# Fitting an antibody to a Burkholderiales transcriptional regulator

How does a binder grip a surface that mixes charged and oily side chains? This site on a transcriptional regulator from Burkholderiales places glutamates and arginines beside leucines, prolines and a tryptophan, with glycine-containing loops that expose backbone. Covering it means burying nonpolar surface without stranding charges or hydrogen-bonding groups.

Target: MNEHPVEKAAALLGGYKALADRLGVSKSAVHQWKAEGRQVPPEHCPEIERLTLGAVRCEELNDKVDWAFVRRAGGQIPPCDEESVGGVPSPPK

Starting antibody Fv: VH: QVQLKQSGAELMKPGASVKISCKATGYIFSFFPMEWVKQRPGHGLEWIGEILTSTGKTNYNEKFKGKATLTADTSSNTAYMQLSSLTSEDSAVYYCARLPGLYEGDEFVIALDFWGQGTSVTVSS VL: DIQLTQSPASLSASVGETVTITCRASGNVLGLLAWYQQKQGKSPQLLVYNANRLADGVPSRFSGSGSGTQYSLKINSLQPEDFGNYYCQHLLTPPLTFGGGTKLELK

Backbone model:
Amino acid sequence: MNEHPVEKAAALLGGYKALADRLGVSKSAVHQWKAEGRQVPPEHCPEIERLTLGAVRCEELNDKVDWAFVRRAGGQIPPCDEESVGGVPSPPK
Amino acid sequence: QVQLKQSGAELMKPGASVKISCKATGYIFSFFPMEWVKQRPGHGLEWIGEILTSTGKTNYNEKFKGKATLTADTSSNTAYMQLSSLTSEDSAVYYCARLPGLYEGDEFVIALDFWGQGTSVTVSS
Amino acid sequence: DIQLTQSPASLSASVGETVTITCRASGNVLGLLAWYQQKQGKSPQLLVYNANRLADGVPSRFSGSGSGTQYSLKINSLQPEDFGNYYCQHLLTPPLTFGGGTKLELK
């Protein structure tokens, strides 16, 4: 039976309040990430992966970011062209 | 590629405050915490604290609570440390450093992988 | 808070020797221990992460080992560029404390 990745992260860190406190967000925000159609915001995914020592991966938390690209670059932004300034990379179609 | 560029050396009077900047380039600033480290001559490295650049949440070494204040500005990709009520004990080199969590494949890195060049603060006696 | 006791505080060795630096934690750090090298007037540089993984570009004569509360950095066949200061750091939970350092000097 597959556990929601946010639920897994909370359990590993000692509950939803513990996870929320570590991230600097509200407990209700963490609960809302589990709602249908919702995902963890990209900026929280790397921290959740770090806090869980890799047990919960960014790819499980959010599927709108090209995490493979981010990982290849060591979290680096790809070389900038004039059109793409400061953006979060998206996965290939 | 990843570069952390710190503001220049500061010569300060006792009782003053100073704000050190750390500008990050070459990575997604909000994805990684920024750590701050103090080094006095002959005293090695001391962890001051960290800021989660995504939310502004801070964790301080108790020794530095009330002395150091960490902030981050995601619009300029810059982290800041303010030191208040300066004394000669605050004369040191201060570093910012990145705490990663994302690497290729199954690689999982927890360490300070990129460091700023350091900012020397000298408090006159 | 977890404290790191690094030993020895200083060490003299000759080029070609093998040396070992130790880092003892006051509590289990779960292998979340890094080693840094710092040369005079420079920023620290990552050598080892996760207790035993070499950072990119670090020569294979360096190796890290340990688990729980006991960790070591070993430098085989010392080279002239290896002299300097070495620090361990745990990264389990804040405060992310450093060891006291080891100064490695040419004998």
């Amino acid at each position: 039976m597959n556990e929601h990745p946010v639920e897994k992260a909370a359990a590993l860190l000692g509950g939803y309040k513990a996870l929320a406190d570590r991230l600097g967000v509200s407990k209700s925000a963490v609960h809302q990430w589990k709602a249908e159609g919702r995902q963890v915001p990209p900026e929280h995914c790397p921290e959740i992966e770090r806090l869980t020592l890799g047990a919960v991966r960014c790819e499980e938390l959010n599927d709108k970011v090209d995490w493979a690209f981010v990982r290849r670059a060591g979290g680096q932004i790809p070389p900038c062209d004039e059109e793409s300034v400061g953006g979060v990379p998206s996965p290939p179609k | 590629q990843v570069q952390l560029k710190q503001s220049g050396a500061e010569l300060m009077k006792p009782g003053a405050s100073v704000k050190i900047s750390c500008k990050a380039t070459g990575y997604i600033f909000s994805f990684f915490p920024m750590e701050w480290v103090k080094q006095r001559p002959g005293h090695g490295l001391e962890w001051i604290g960290e800021i989660l650049t995504s939310t502004g949440k801070t964790n301080y070494n108790e020794k530095f609570k009330g002395k150091a204040t960490l902030t981050a500005d995601t619009s300029s990709n810059t982290a800041y440390m303010q030191l208040s009520s300066l004394t000669s004990e605050d004369s040191a080199v201060y570093y910012c450093a990145r705490l990663p969590g994302l690497y290729e494949g199954d690689e999982f890195v927890i360490a300070l992988d990129f460091w700023g060049q350091g900012t020397s603060v000298t408090v006159s006696s | 808070d977890i404290q790191l006791t690094q030993s020895p505080a200083s060490l003299s060795a000759s080029v070609g020797e093998t040396v070992t630096i130790t880092c003892r934690a006051s509590g289990n750090v779960l292998g979340l221990l890094a080693w840094y090298q710092q040369k005079q007037g420079k920023s620290p540089q990552l050598l080892v992460y996760n207790a035993n993984r070499l950072a990119d570009g670090v020569p294979s004569r360096f190796s890290g080992s340990g688990s729980g509360t006991q960790y070591s950095l070993k430098i085989n066949s010392l080279q002239p560029e290896d002299f300097g200061n070495y620090y361990c750091q745990h990264l389990l939970t804040p405060p992310l404390t450093f060891g006291g350092g080891t100064k490695l000097e040419l004998k």

All structures here are models, and whether a mutation strengthens, weakens or maintains binding is calculated, not measured. Residues are numbered sequentially along each chain, not by an antibody scheme. Antibody residues are labelled heavy or light, and each design is compared with the parent, the best design so far.

## 1. Heavy Thr55Ser

Heavy Thr55, in CDR-H2, hydrogen-bonds to the backbone of target Leu23 and rests against Gly24. The serine design is predicted to bind more tightly and becomes the parent. Both contacts persist, so they do not explain the gain, though the methyl group appears unnecessary.

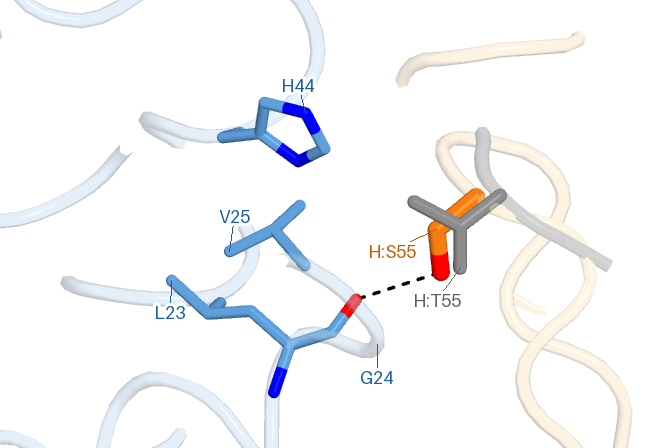
Heavy Thr55Ser near target Leu23 and Gly24, with the old side chain gray, the new one orange and target residues blue. The close-ups each come from a single predicted structure, whose polar contacts are dashed; the text counts only contacts that most of the models share.

## 2. Heavy Lys57Trp

Heavy Lys57, in the same loop, lies against target Gly24. With tryptophan, the design is predicted to bind more weakly. The ring still meets Gly24, but the pose shifts, parting heavy Ser55 from that glycine and heavy Phe32 from target Gly75. The rigid indole may be too bulky here.

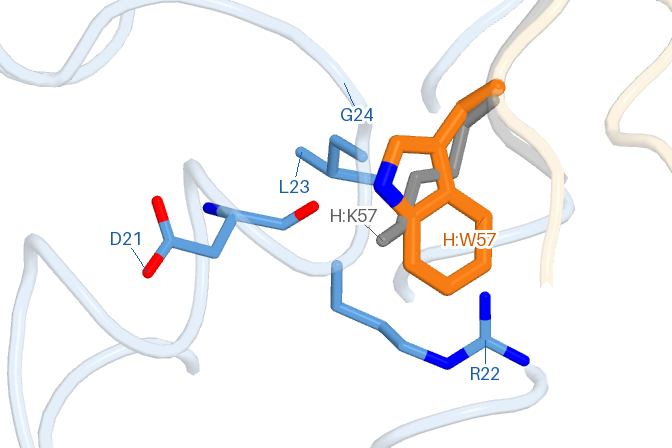
Heavy Lys57Trp beside target Arg22, Leu23 and Gly24.

## 3. Heavy Gly105Ala

In CDR-H3, the backbone of heavy Gly105 hydrogen-bonds to target Arg57. Adding a methyl group gives weaker predicted binding. The bond survives, leaving the cause unclear; the loop may need a backbone conformation that comes more easily to glycine.

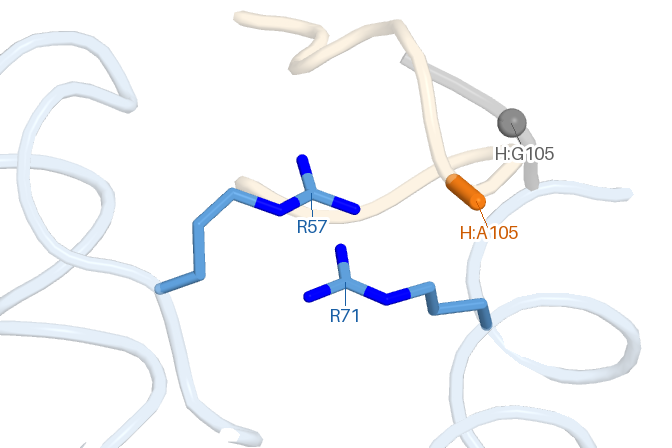
Heavy Gly105Ala near target Arg57 and Arg71, with the old binder laid onto the new pose.

## 4. Heavy Leu52Phe

Heavy Leu52, in CDR-H2, nestles against target Leu23 and Glu47. The phenylalanine design is predicted to bind far more weakly. It keeps Glu47 but loses Leu23, suggesting that a flat ring cannot reproduce the fit of a branched chain, although both are hydrophobic.

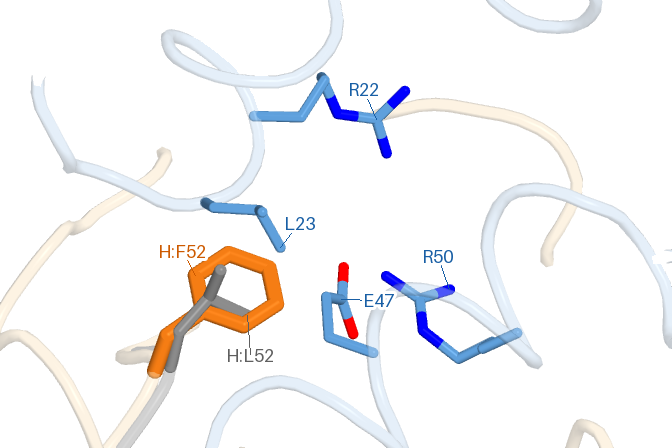
Heavy Leu52Phe among target Leu23, Glu47 and Arg50.

## 5. Heavy Pro33Asn

Heavy Pro33, in CDR-H1, only grazes target Glu47 and Arg50. Predicted binding is much weaker with asparagine. The model settles on no reliable pose, so new contacts cannot be read. Proline restricts its backbone and may help hold the loop in shape.

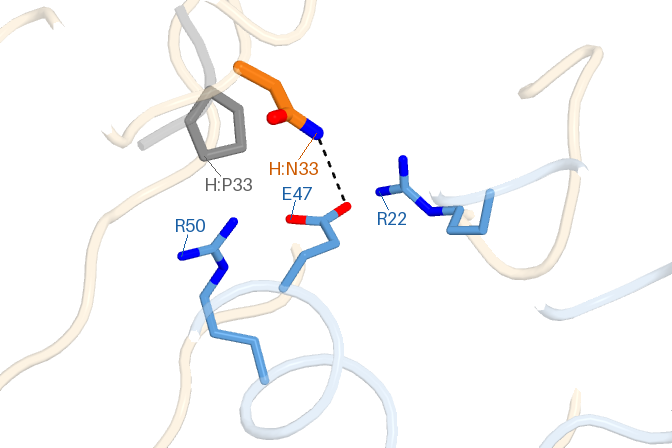
Heavy Pro33Asn near target Glu47 and Arg50.

## 6. Heavy Arg98Ser

At the base of CDR-H3, heavy Arg98 hydrogen-bonds to the backbone of target Gly74. Serine leaves predicted binding about unchanged, and the parent stays. The bond disappears and heavy Leu102 leaves target Trp67, but a new salt bridge from heavy Glu50 to target Arg50 may compensate.

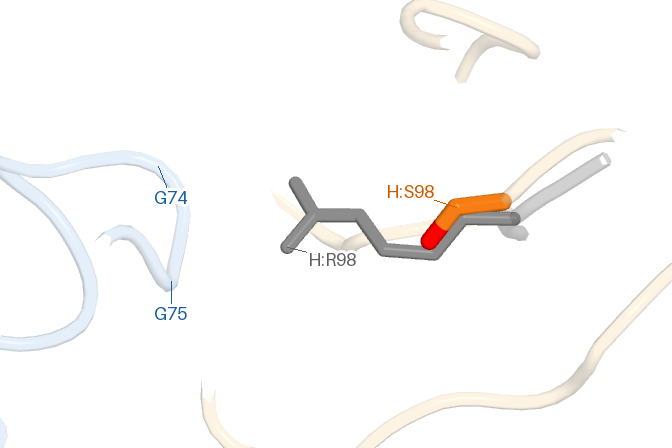
Heavy Arg98Ser beside target Gly74 and Gly75.

## 7. Heavy Glu104Leu

Heavy Glu104, in CDR-H3, brushes target Arg71 and Arg72. The leucine design is predicted to bind more tightly and is carried forward. Leucine lies against Arg71, plausibly using the hydrocarbon stem that arginine offers below its charge.

Other contacts change too and may share the credit. Heavy Glu50 pairs with target Arg50, heavy Gly101 forms a backbone hydrogen bond with that arginine, and heavy Leu102 trades target Pro46, Cys58 and Trp67 for Glu49.

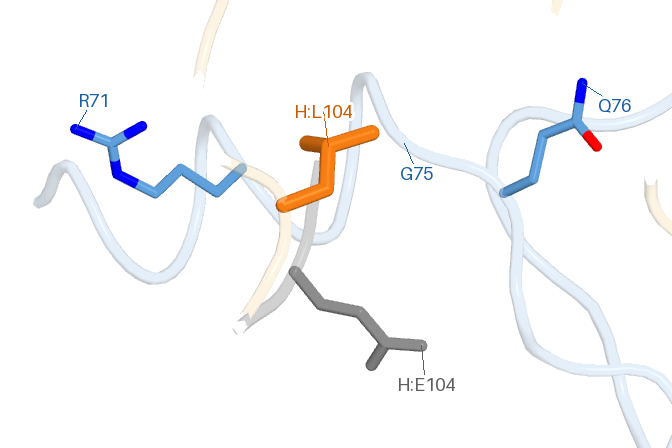
Heavy Glu104Leu near target Arg71, with the old binder laid onto the new pose.

## 8. Light Asp56Glu

Light Asp56, in CDR-L2, has no consistent contact with the target. The glutamate design is predicted to bind about as well and is not adopted. It makes no steady contact either, so the extra methylene probably matters little.

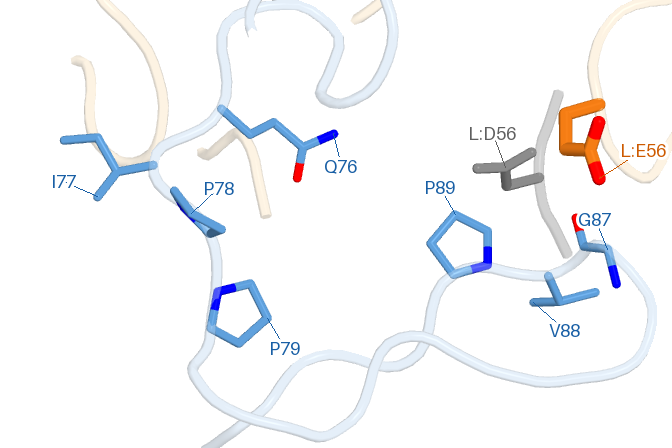
Light Asp56Glu with target Gln76 to Pro79 and Gly87 to Pro89.

## 9. Heavy Ala111Arg

Heavy Ala111, late in CDR-H3, makes no lasting contact with the target. Arginine gives tighter predicted binding, and this design becomes the parent. The new side chain also lacks a steady contact, so its effect is probably indirect.

Heavy Ile28 gains a backbone hydrogen bond with target Gly75, and heavy Phe32 reaches target Pro46 and Gly74, suggesting a better-seated CDR-H1. In exchange, heavy Gly101 loses its bond to target Arg50, heavy Phe108 leaves target Glu49, and light Leu32 leaves target Leu53.

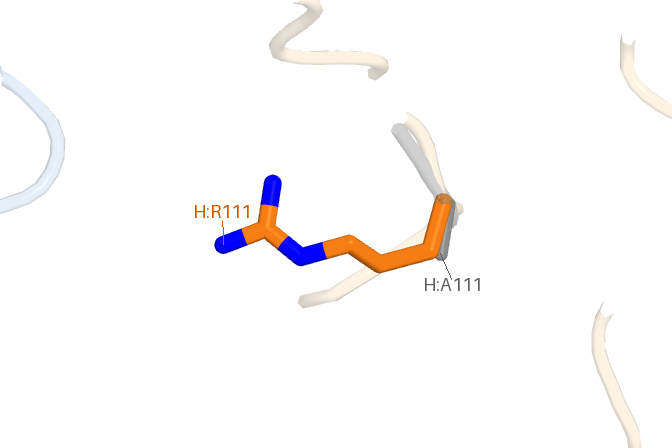
Heavy Ala111Arg, with the old binder laid onto the new pose and no target residue close enough to draw.

## 10. Heavy Leu102Lys

Heavy Leu102, in CDR-H3, now sits against target Pro46 and Glu49. With lysine, the design is predicted to bind far more weakly. The lysine meets target Arg71 instead of pairing with the glutamate, and the pose shifts, breaking contacts with target Gln76 and Ile77. This spot seems to suit nonpolar packing better than a positive charge.

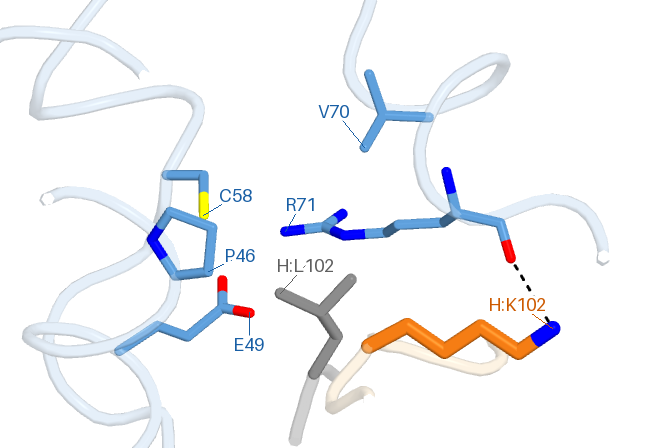
Heavy Leu102Lys among target Pro46, Glu49 and Arg71.

## 11. Heavy Ile110Val

Heavy Ile110, in CDR-H3, leans on target Arg50. Predicted binding is much the same with valine, and the parent is retained. The shorter chain only skims the arginine, so close contact from this position appears to add little.

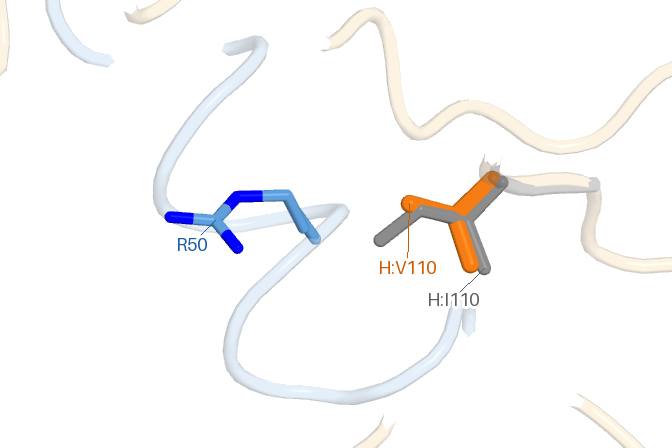
Heavy Ile110Val beside target Arg50.

## 12. Heavy Ser30His

Heavy Ser30, in CDR-H1, just reaches target Glu43. Histidine brings no clear change in predicted binding and is not kept. It touches Glu43, Gly86 and Gly87, but those glycines lie in a probably mobile tail, where added contact may be worth little.

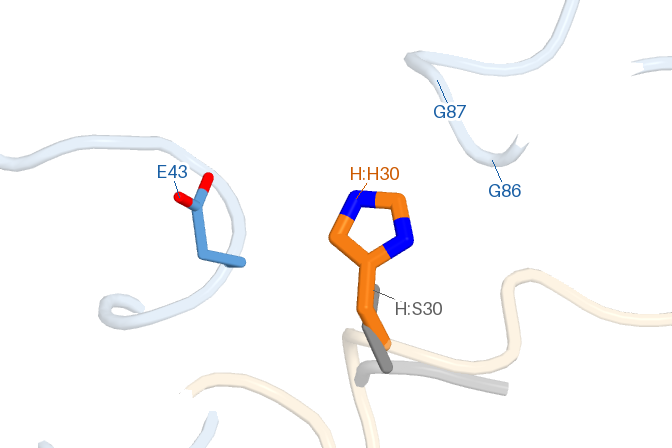
Heavy Ser30His near target Glu43, Gly86 and Gly87.

## 13. Heavy Phe108Gly

Heavy Phe108, in CDR-H3, covers target Arg50, Leu53 and Gly54. The glycine design is predicted to bind more weakly. Those contacts vanish, as do others from heavy Phe32 and Leu99. Heavy Tyr103 picks up target Glu49 and Leu53, which may partly replace the missing ring.

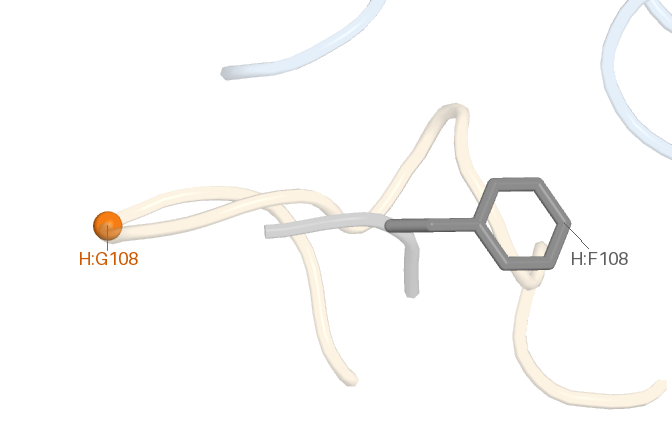
Heavy Phe108Gly, with the old binder laid onto the new pose and no target residue close enough to draw.

## 14. Heavy Gly101Arg

Heavy Gly101, in CDR-H3, lightly touches target Pro46, Glu49 and Arg50. Arginine makes predicted binding much weaker. It forms a salt bridge with target Glu47 but also presses against the like-charged Arg50. Heavy Glu50 loses its salt bridge, and heavy Phe31 and Phe32 leave Pro46. Crowding and repulsion probably outweigh the new ion pair.

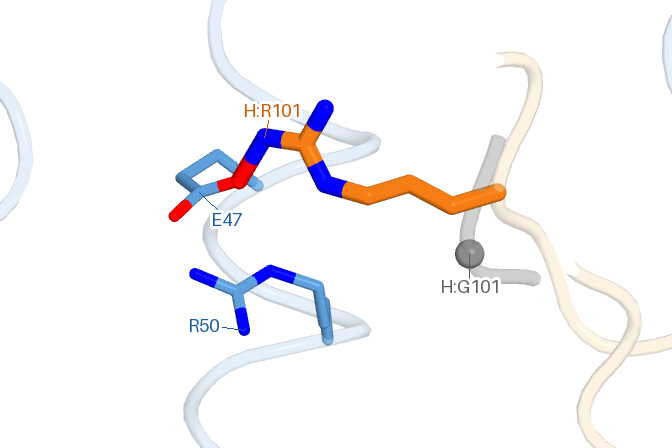
Heavy Gly101Arg near target Glu47 and Arg50.

## 15. Heavy Phe31Ser

Heavy Phe31, in CDR-H1, fits against target Pro42, Glu43, Pro46, Trp67 and Val70. The serine design is predicted to bind far more weakly. Serine holds none of these contacts, while heavy Ile28 loses its bond to target Gly75 and heavy Phe32 leaves Pro46. The ring likely anchors the loop on this mostly hydrophobic patch.

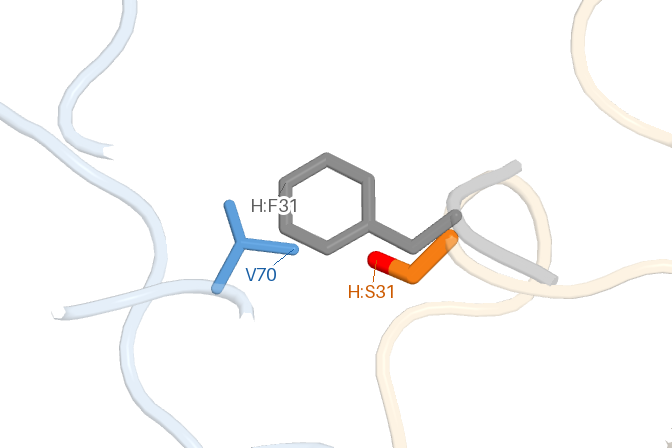
Heavy Phe31Ser near target Val70, with the old binder laid onto the new pose.

## 16. Heavy Leu52Glu

Heavy Leu52 still rests on target Leu23 and Glu47 in the parent. Much weaker binding is predicted with glutamate. It pairs with target Arg50 but sits close to the negative Glu47, and the pose shifts. Like phenylalanine, it loses Leu23, which suggests that this nonpolar fit matters in both cases.

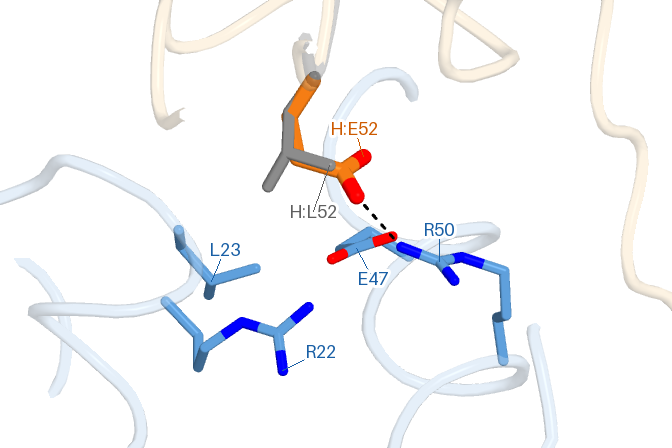
Heavy Leu52Glu among target Leu23, Glu47 and Arg50.

## 17. Heavy Phe108Asp

In the parent, the ring of heavy Phe108 spans target Arg50, Leu53 and Gly54. The aspartate design is predicted to bind far more weakly, and it yields no trustworthy pose. Like glycine, aspartate gives up the ring; putting a charge near Leu53 may account for the greater penalty.

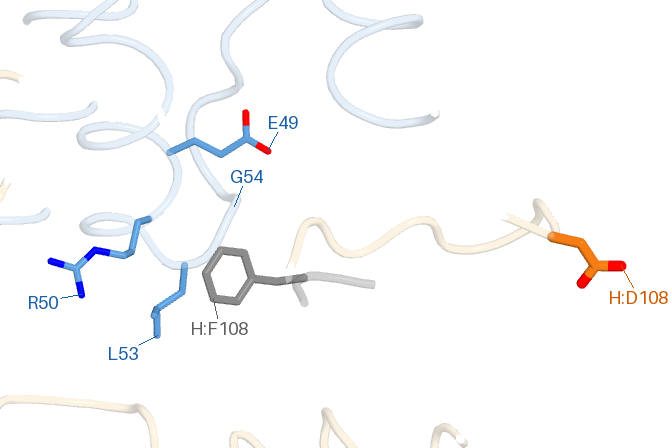
Heavy Phe108Asp laid onto the parent's pose, near target Glu49, Arg50, Leu53 and Gly54.

## 18. Heavy Pro33Leu

Heavy Pro33 makes only glancing contact with target Glu47 and Arg50. With leucine, predicted binding is far weaker. Leucine does settle against Arg50, but heavy Val2, Gly26 and Phe32 lose target Gln76, Ile77 and Pro46, respectively. Since polar and nonpolar replacements both fare badly, proline's compact shape or backbone constraint is probably what counts.

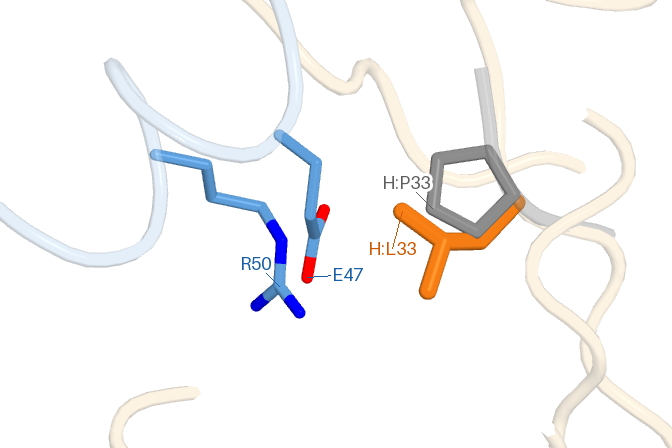
Heavy Pro33Leu near target Glu47 and Arg50.

## The best design

Design 9 is the best overall, carrying heavy Thr55Ser/Glu104Leu/Ala111Arg. It is predicted to bind far more tightly than the starting antibody, and its interface is modelled with confidence.

Final sequence: VH: QVQLKQSGAELMKPGASVKISCKATGYIFSFFPMEWVKQRPGHGLEWIGEILTSSGKTNYNEKFKGKATLTADTSSNTAYMQLSSLTSEDSAVYYCARLPGLYLGDEFVIRLDFWGQGTSVTVSS VL: DIQLTQSPASLSASVGETVTITCRASGNVLGLLAWYQQKQGKSPQLLVYNANRLADGVPSRFSGSGSGTQYSLKINSLQPEDFGNYYCQHLLTPPLTFGGGTKLELK

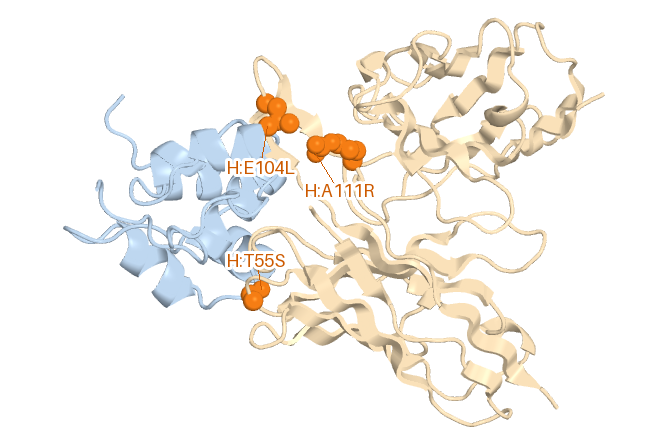
The final complex, with the target pale blue, the binder pale orange and the mutated side chains as orange spheres.

## What this target wants

The predictions favor a heavy-chain interface built on well-fitted hydrophobic side chains. Aromatic heavy Phe31 covers the target's Pro42, Pro46, Trp67 and Val70, and heavy Phe108 covers its Arg50, Leu53 and Gly54. Leucine suits heavy 52 against target Leu23, heavy 102 against target Pro46 and Glu49, and heavy 104 against target Arg71.

Around these, the model places a salt bridge from heavy Glu50 to target Arg50 and hydrogen bonds from heavy Gly26, Ile28 and Ser55 to the target's backbone. It prefers serine at heavy 55, arginine at heavy 111, proline at heavy 33 and glycine at heavy 101 and 105, though several of these barely meet the target. Heavy 30, 98 and 110 and light 56 tolerate the substitutions tried.

The predictions disfavor large rings at heavy 52 and 57, small replacements for heavy Phe31 and Phe108, and charges at heavy 52, 101, 102 and 108. Target Glu47 and Arg50 lie so close together that a side chain attracted to one risks repulsion from the other.